# A nanobody against a cytochrome c biogenesis protein

The starting design was a 116-residue nanobody that lay across loops and strands of a cytochrome c biogenesis protein from Flavivirga eckloniae. All structures and effects on binding described here were calculated, not observed in experiments.

Starting nanobody: EVQLVESGGGQVETGGSLRLSCQASGSLDSIEIMAWFRQRPGKEREFVATIRSKRNATTYGSSVKGRFTISRDNAKSTVYLQMNSLKPEDTAVYYCYAWYDNEMSWGQGTQVTVSS

Target, possibly one domain of the full protein: MLWFFIFGLQTVVAQMHKPVTWRTSVVQISDTEFDLIATSAIKIKWHMYSQQVPENGPQPTVFSFIKSNDFELVDTPREVGGKTKYDPVFDMRITYFERKAVFKQRIKIKNGNGFNVKGKVAFMACDDVRCIPPKYVDLRFDVPAISTETVVKVNTH

Predicted structure:
């Protein structure tokens, strides 16, 4: 009884230092194109800035990808949603995300063999009073191998 | 990679002033953002001030606005933080930061101690 109580208190105290976390996924769009998807989870009271911010605003979210002979980038990452609101730390209106942000980088593959894409995201996040420092998070995207025969064979029974 | 060296930290009484300097290894015109962050005892590192190369646009954290001034001297490749009306809660390690060509650089920090 007492041992579980002590453990529970320690767990609550230890979990307060990462307001933004990231995950990645890959979605096939066509025979030759995929979306590399980076999704952030943003804690309550925090917000993370758009890739597009005012000239005198915070550091924007920026993606970079390691080049490879396996693929080419198509345009820049697209972001979904975002709201333009007053930011008390920067004293201006800025586009940012709350709860979740989703970014999609289109690629065109150069072969069907499957490969990894390595990248990173630089971002800044604030609550109403303070900001965490800008940081990198390393990103990895696993692009699956494809085959035209595999796509055609669905439900042959 | 841009190298950053802070200086000008020290001990000062409440109400006093200090000026921090951050010398960059390259031209400030090529660095998109220069900034100061600080880490107070037992706290996370927090934003203090920024200056952008374009138009020298500046922004300040709410706790320092009106008391601190960020500026730059391109001839010396140096960014300054003028800190006036210092309070004990300004006691921290102050870090210089640069964002250049999608890369980040941090200085080693300089200690500021404000005594009562």
């Amino acid at each position: 009884m007492l041992w579980f109580f002590i453990f529970g208190l320690q767990t609550v105290v230890a979990q307060m230092h990462k307001p933004v976390t990231w995950r990645t996924s890959v979605v096939q769009i066509s025979d030759t194109e995929f979306d590399l998807i980076a999704t952030s989870a943003i804690k309550i009271k925090w917000h993370m800035y758009s890739q597009q911010v005012p000239e005198n605003g915070p550091q924007p979210t920026v993606f970079s990808f390691i080049k490879s002979n396996d693929f080419e980038l198509v345009d820049t990452p697209r972001e979904v949603g975002g709201k333009t609101k007053y930011d008390p730390v920067f004293d201006m209106r800025i586009t940012y995300f709350e709860r979740k942000a989703v970014f999609k980088q289109r690629i065109k593959i150069k072969n069907g063999n499957g490969f990894n894409v390595k990248g990173k995201v630089a971002f800044m996040a604030c609550d109403d009073v303070r900001c965490i420092p800008p940081k990198y998070v390393d990103l990895r995207f696993d692009v699956p191998a494809i085959s035209t025969e595999t796509v055609v064979k669905v439900n042959t029974h | 990679e841009v190298q950053l060296v802070e200086s000008g930290g020290g001990q000062v009484e409440t109400g006093g002033s200090l000026r921090l300097s951050c010398q960059a290894s390259g031209s400030l015109d090529s660095i998109e953002i220069m900034a100061w962050f600080r880490q107070r005892p037992g706290k996370e590192r927090e934003f203090v001030a920024t200056i952008r190369s374009k138009r020298n646009a500046t922004t300040y954290g709410s706790s320092v606005k009106g008391r601190f001034t960020i500026s730059r001297d391109n001839a010396k490749s140096t960014v300054y933080l003028q800190m006036n009306s210092l309070k004990p809660e300004d006691t921290a390690v102050y870090y210089c930061y640069a964002w250049y060509d999608n890369e980040m650089s941090w200085g080693q920090g300089t200690q500021v101690t404000v005594s009562s």

Numbering runs sequentially along each chain and follows no antibody scheme. The binder's CDR2 met the target loop around Glu55 and Asn56, CDR1 touched target Gln59, and CDR3 reached across to target Val62 and Tyr136. Binder framework residues Phe37, Phe47 and Trp106 covered a nonpolar patch that included target Phe90, Met124, Pro133 and Pro134.

## CDR2 and CDR3 along the target's loops and strands

The first design carried Thr50Asn in CDR2, where the threonine had no consistent contact with the target. Predicted affinity was essentially unchanged. The asparagine only grazed target Gly57 and Phe90, while binder Arg52 lost its hydrogen bond to the target's Glu55 backbone and binder Asn102 lost its bond to target Tyr136. The starting design remained the current lead.

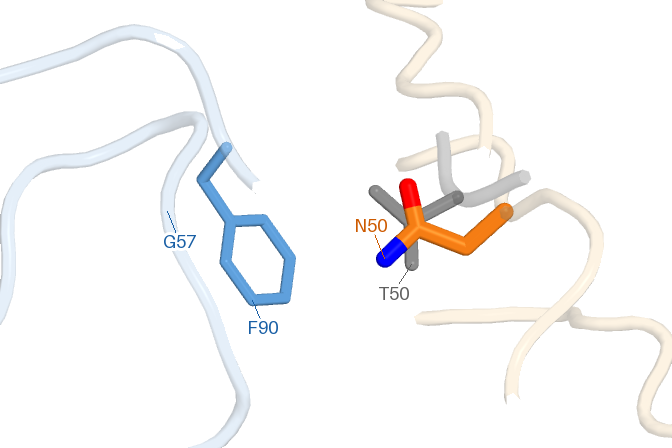
Thr50Asn beside target Gly57 and Phe90, with the old side chain in gray, the new one in orange and target residues in blue. Only one of the repeated predictions is pictured each time, with dashes for its possible hydrogen bonds; the description keeps to bonds found in a majority of the models.

Asn102Thr altered a CDR3 residue that rested on target Val62 and hydrogen-bonded through its backbone to target Tyr136. The calculation disfavored it. The complex could not be modelled reliably, but threonine branches close to the backbone and may have strained this part of the loop.

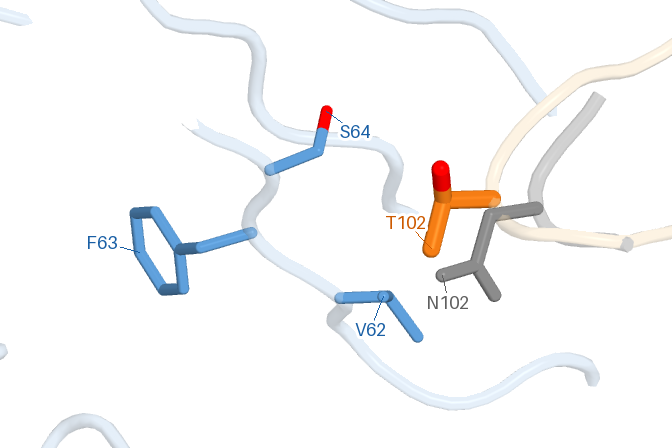
Asn102Thr with target Val62, Phe63 and Ser64.

Asn102Tyr put an aromatic ring in place of the same asparagine against target Val62. Predicted affinity decreased sharply, and again the binding pose was uncertain. A rigid, bulky ring may have been hard to accommodate there.

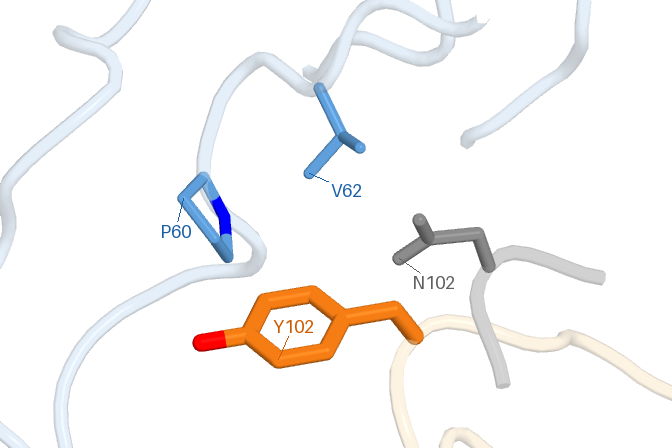
Asn102Tyr with target Pro60 and Val62.

Tyr97Gly removed a CDR3 side chain that hydrogen-bonded to target Gln59 and lay against both Gln59 and Pro134. This was expected to hurt binding badly. No dependable pose emerged; glycine presumably left a hole where the ring had bridged two target loops.

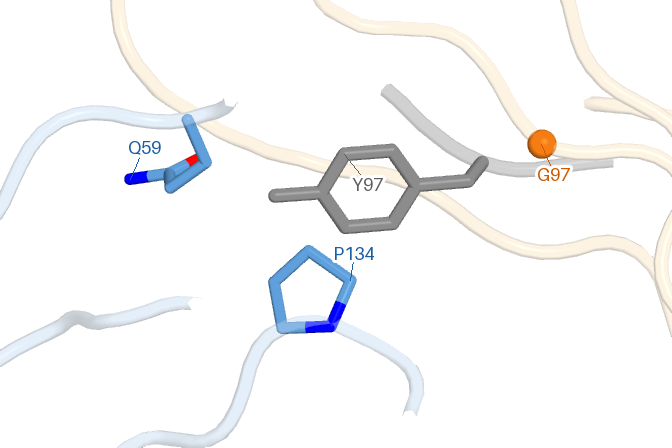
Tyr97Gly with target Gln59 and Pro134.

In CDR2, Thr59His replaced a residue that hydrogen-bonded to the target's Asn56 backbone and touched its Phe90. Predicted affinity increased, and this design became the current lead. Histidine made the same contacts, so they did not explain the gain, although its ring may have fitted more snugly against the phenylalanine.

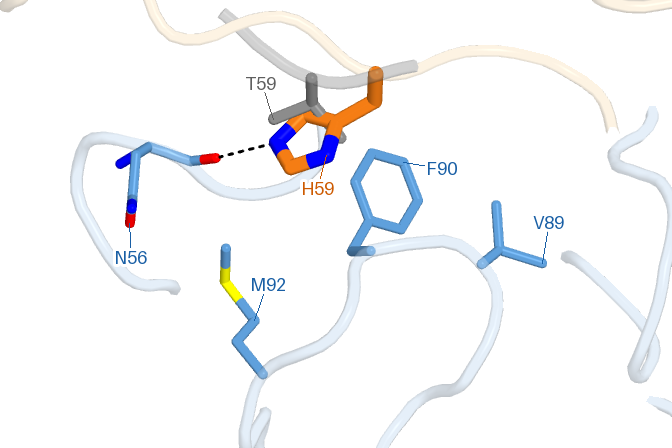
Thr59His with target Asn56, Val89, Phe90 and Met92.

Trp99Asp changed the CDR3 tryptophan that covered target Gln59, Val62 and Ala122. The calculation strongly disfavored the substitution and gave no trustworthy pose. A small, charged side chain was probably a poor replacement for a broad ring on this largely nonpolar surface.

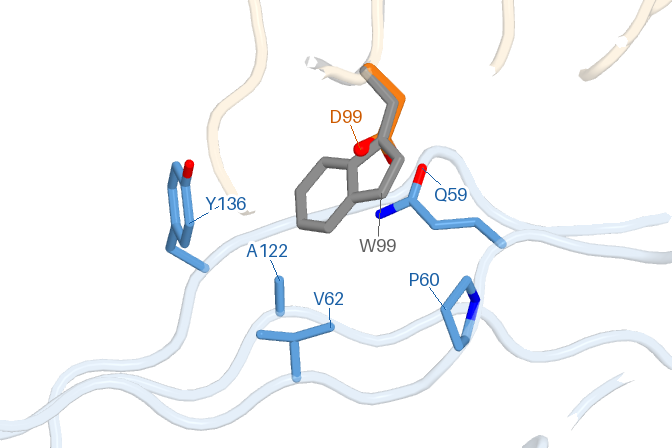
Trp99Asp, overlaid on the earlier design's pose, with target Gln59, Pro60, Val62, Ala122 and Tyr136.

One design combined Arg52Phe and Asn102Phe. The CDR2 arginine had touched target Asn56 and hydrogen-bonded to the backbone of Glu55, Gly57 and Pro58, while the asparagine met target Val62 and Tyr136. Predicted affinity was far lower, and the placement of the binder was unclear. Phenylalanine cannot supply the arginine's hydrogen bonds, and a ring had already fared poorly at binder position 102, so either substitution could have been responsible.

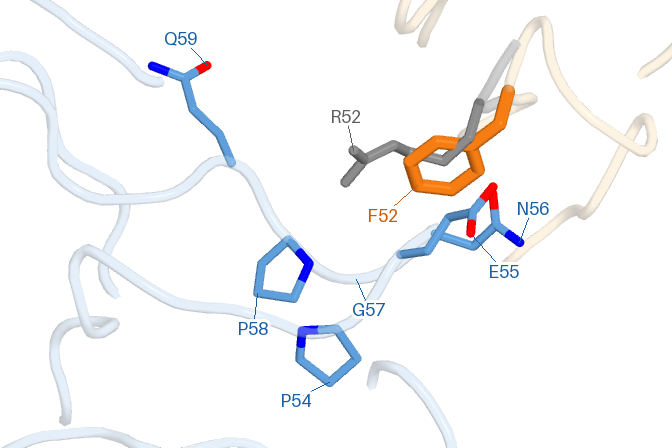
Arg52Phe with the target loop from Pro54 to Gln59.

Asn102Lys offered a long, flexible side chain where the asparagine met target Val62 and Tyr136. It was predicted to boost binding and joined His59 in the current lead. Both contacts persisted, leaving no obvious cause for the gain. A slender lysine might have settled along the target strand more easily than a branched threonine or a tyrosine ring.

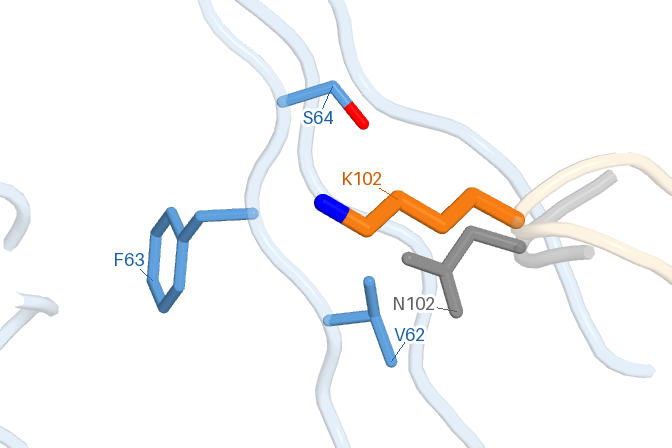
Asn102Lys with target Val62, Phe63 and Ser64.

## Around the target loop from Glu55 to Gln59

Ile33Val and Arg52Ala shortened two binder side chains together: the CDR1 isoleucine resting on target Gln59, and the arginine bonded to the neighboring loop backbone. The pair was predicted to diminish binding greatly. Valine had no stable contact and alanine only brushed target Glu55, although binder Trp106 gained contact with target Pro134. The weakened hold on the loop was the likely cause, but the two substitutions could not be judged separately.

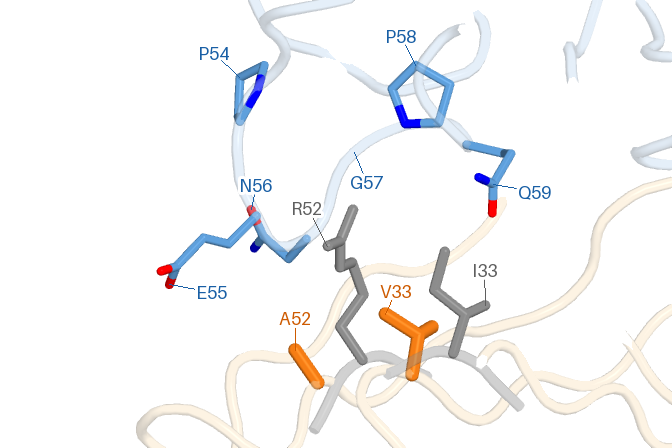
Arg52Ala and Ile33Val with the target loop from Pro54 to Gln59.

Ile33Arg lengthened and charged the same CDR1 residue over target Gln59. Predicted affinity decreased steeply. The new arginine kept that contact and hydrogen-bonded to the target's Pro58 backbone, and binder His59 picked up target Asn56 and Met92. However, binder Arg52 lost its bonds to target Gly57 and Pro58, suggesting that the two arginines competed for the same stretch of backbone.

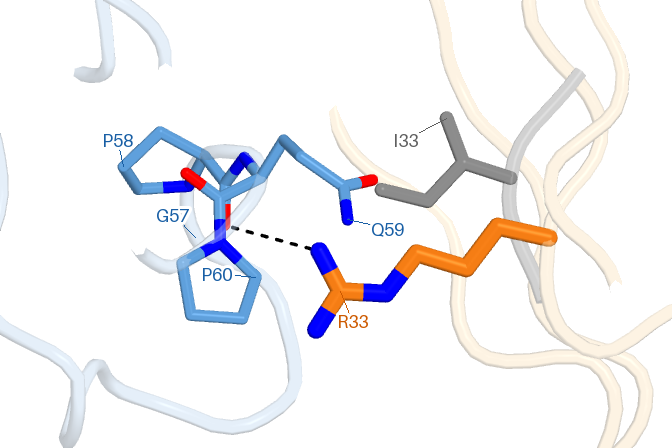
Ile33Arg with target Gly57, Pro58, Gln59 and Pro60.

Tyr97Phe removed just the hydroxyl from the binder tyrosine that bonded to target Gln59 and leaned on Pro134. The calculation heavily disfavored it, and the pose could not be established. Because the ring was retained, the result pointed to the hydroxyl's hydrogen bond as an important anchor.

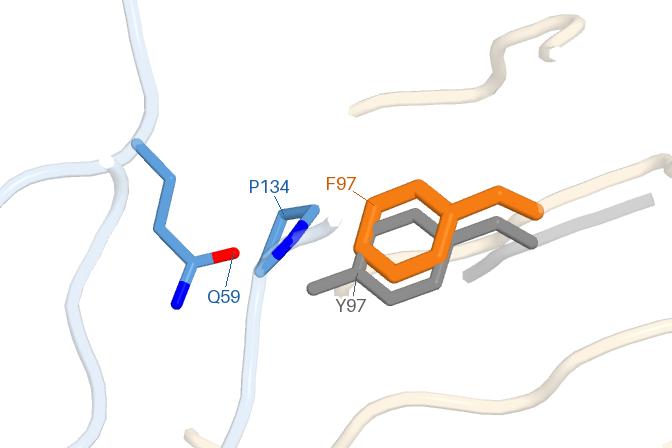
Tyr97Phe with target Gln59 and Pro134.

Lys54Arg exchanged one positive CDR2 residue for another against target Glu55. Predicted affinity stayed about level, and the current lead kept its lysine. The arginine added a salt bridge to Glu55, but binder Arg52 lost its bond to the target's Pro58 backbone, which may have offset the gain.

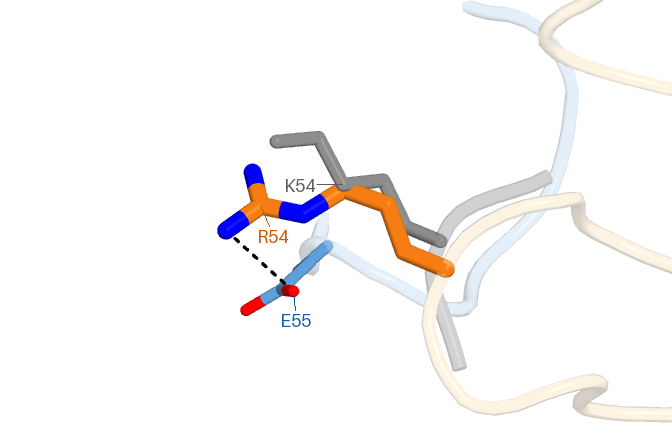
Lys54Arg with target Glu55.

Arg55Ser and His59Ser came together in CDR2. The arginine no longer had a lasting target contact, whereas the histidine bonded to the target's Asn56 backbone and touched its Phe90. Predicted affinity was higher, and both serines entered the current lead.

Binder Ser55 touched and hydrogen-bonded to target Glu55, and binder Ser59 preserved the histidine's contacts. Binder Phe47 gained contact with target Phe90 and Met124, and binder Ala57 with Glu55, while binder Arg52, Lys54 and Glu103 each gave up an interaction. Smaller side chains may have let the surfaces settle together, though neither substitution could be credited alone.

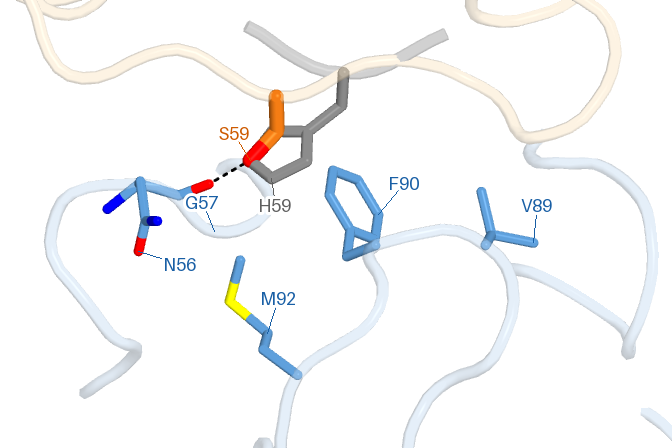
His59Ser with target Asn56, Gly57, Val89, Phe90 and Met92.

Arg52Tyr replaced the binder arginine, which now lay against target Glu55 and bonded to the backbone of Glu55 and Pro58. This was expected to hurt binding. Tyrosine kept those bonds and also reached target Gly57 and Asn56, but binder Ser55 and Ala57 lost their packing against Glu55, and binder Glu103 lost its backbone bond to target Tyr136. Hydrogen bonds alone were apparently insufficient; arginine's flexibility or its charge near Glu55 may also have mattered.

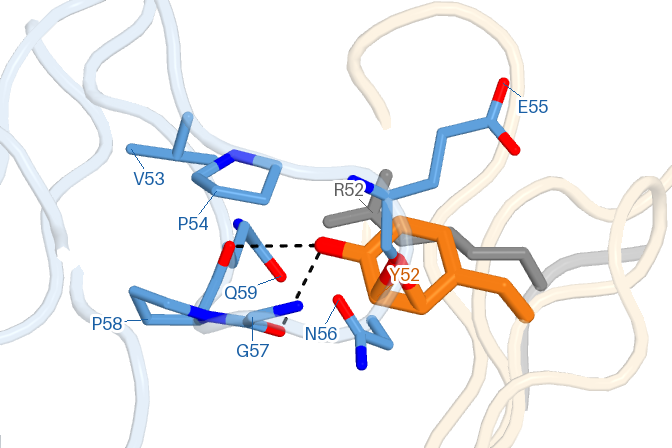
Arg52Tyr with the target loop from Val53 to Gln59.

Thr50Asn was then made in the current lead, where the threonine only skimmed target Gly57. The calculation favored it, and it was carried forward. The asparagine now hydrogen-bonded to the target's Gly57 backbone, although binder Ser55 lost its packing on target Glu55 and binder Ser59 its bond to target Asn56. The same substitution had been neutral in the starting design, so the intervening changes may have brought its amide within bonding reach.

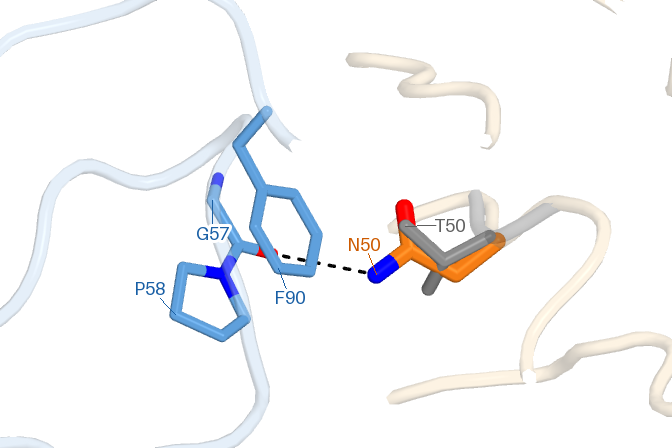
Thr50Asn with target Gly57, Pro58 and Phe90.

## The Pro134 patch and the CDR2 edge

Tyr97Phe was paired with Met104Val in CDR3. The tyrosine had linked target Gln59 and Pro134, and the methionine had stretched across target Ala122, Pro134, Lys135 and Tyr136. Predicted affinity was much lower, with no reliable model of the complex. Tyr97Phe had produced a large drop by itself, so the effect of the shorter valine remained unresolved.

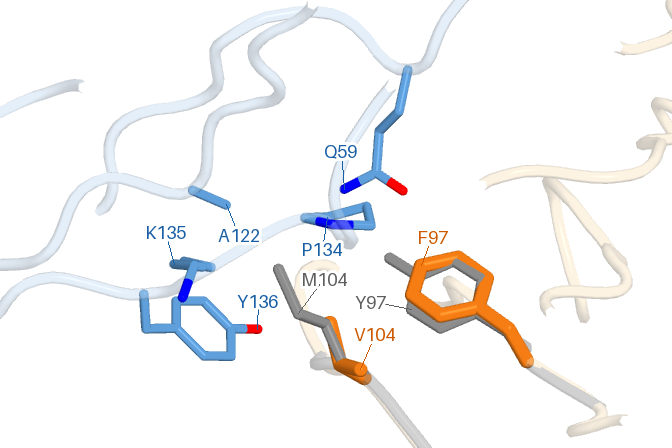
Met104Val and Tyr97Phe, overlaid on the earlier design's pose, with target Gln59, Ala122, Pro134, Lys135 and Tyr136.

Arg52Val put a short, nonpolar residue where the binder arginine bonded to the backbone of target Glu55, Gly57 and Pro58. It was predicted to diminish binding severely. Valine touched target Glu55 and Asn56 without those bonds. Binder Thr58 and Ser59 gained bonds to Asn56, but binder Ile33 left target Gln59 and binder Glu44 left target His17, suggesting that the nanobody had shifted without its anchor.

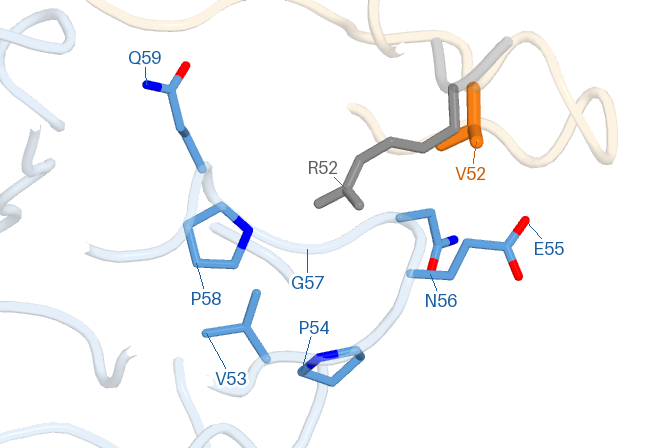
Arg52Val with the target loop from Val53 to Gln59.

Ala57Gly removed the CDR2 methyl group that rested on target Asn56. The calculation showed no clear preference, and the current lead was retained. Glycine made only faint contact, while binder Arg52 gained a salt bridge to target Glu55 and binder Ser59 regained its bond to the Asn56 backbone. These changes may have balanced out.

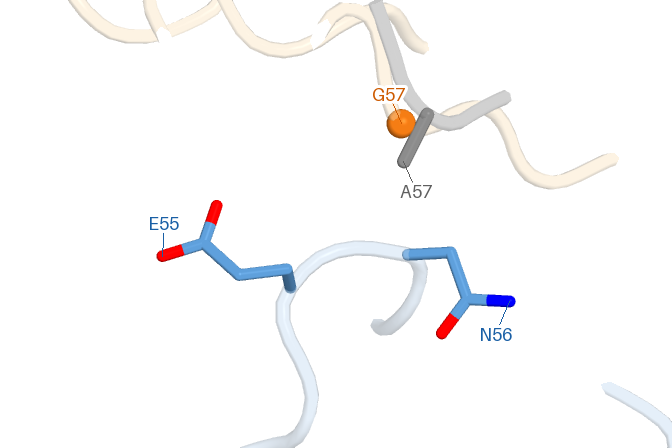
Ala57Gly with target Glu55 and Asn56.

## The interface as a whole

The best design carried Thr50Asn, Arg55Ser, Thr59Ser and Asn102Lys. Its predicted affinity was far higher than that of the starting design, and its interface was modelled with confidence.

Final nanobody: EVQLVESGGGQVETGGSLRLSCQASGSLDSIEIMAWFRQRPGKEREFVANIRSKSNATSYGSSVKGRFTISRDNAKSTVYLQMNSLKPEDTAVYYCYAWYDKEMSWGQGTQVTVSS

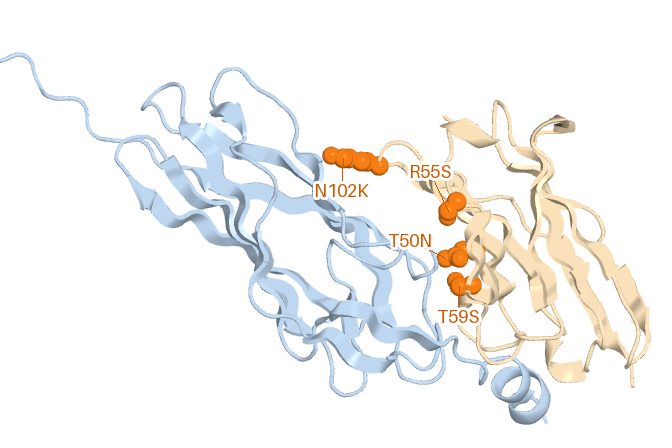
The whole final complex, with the target in pale blue, the binder in pale orange and the side chains that differ from the start as orange spheres.

The predictions favored keeping the binder's central anchors. Arg52 supplied a long, positive hydrogen-bond donor for the target backbone at Glu55, Gly57 and Pro58. Tyr97 offered a hydroxyl to target Gln59 and a ring to Pro134, and Trp99 provided a broad surface over target Val62 and Ala122. Binder Met104 and the framework aromatics covered the nonpolar region around target Met124, Pro133 and Pro134, though none was tested individually.

Around that core, the calculations favored small polar residues in CDR2: serines together at binder positions 55 and 59 and, in that setting, Asn50 reaching the target's Gly57 backbone. At binder position 102 they preferred a flexible lysine, which in the final model also bonded to the target's Phe63 backbone. Binder positions 54 and 57 tolerated the conservative substitutions tried.

The predictions argued against replacing Arg52, removing the Tyr97 hydroxyl, putting aspartate at binder position 99, threonine or tyrosine at 102, or arginine in place of Ile33. On this target, a new contact was not expected to help when it came at the cost of Arg52's hold on the loop backbone.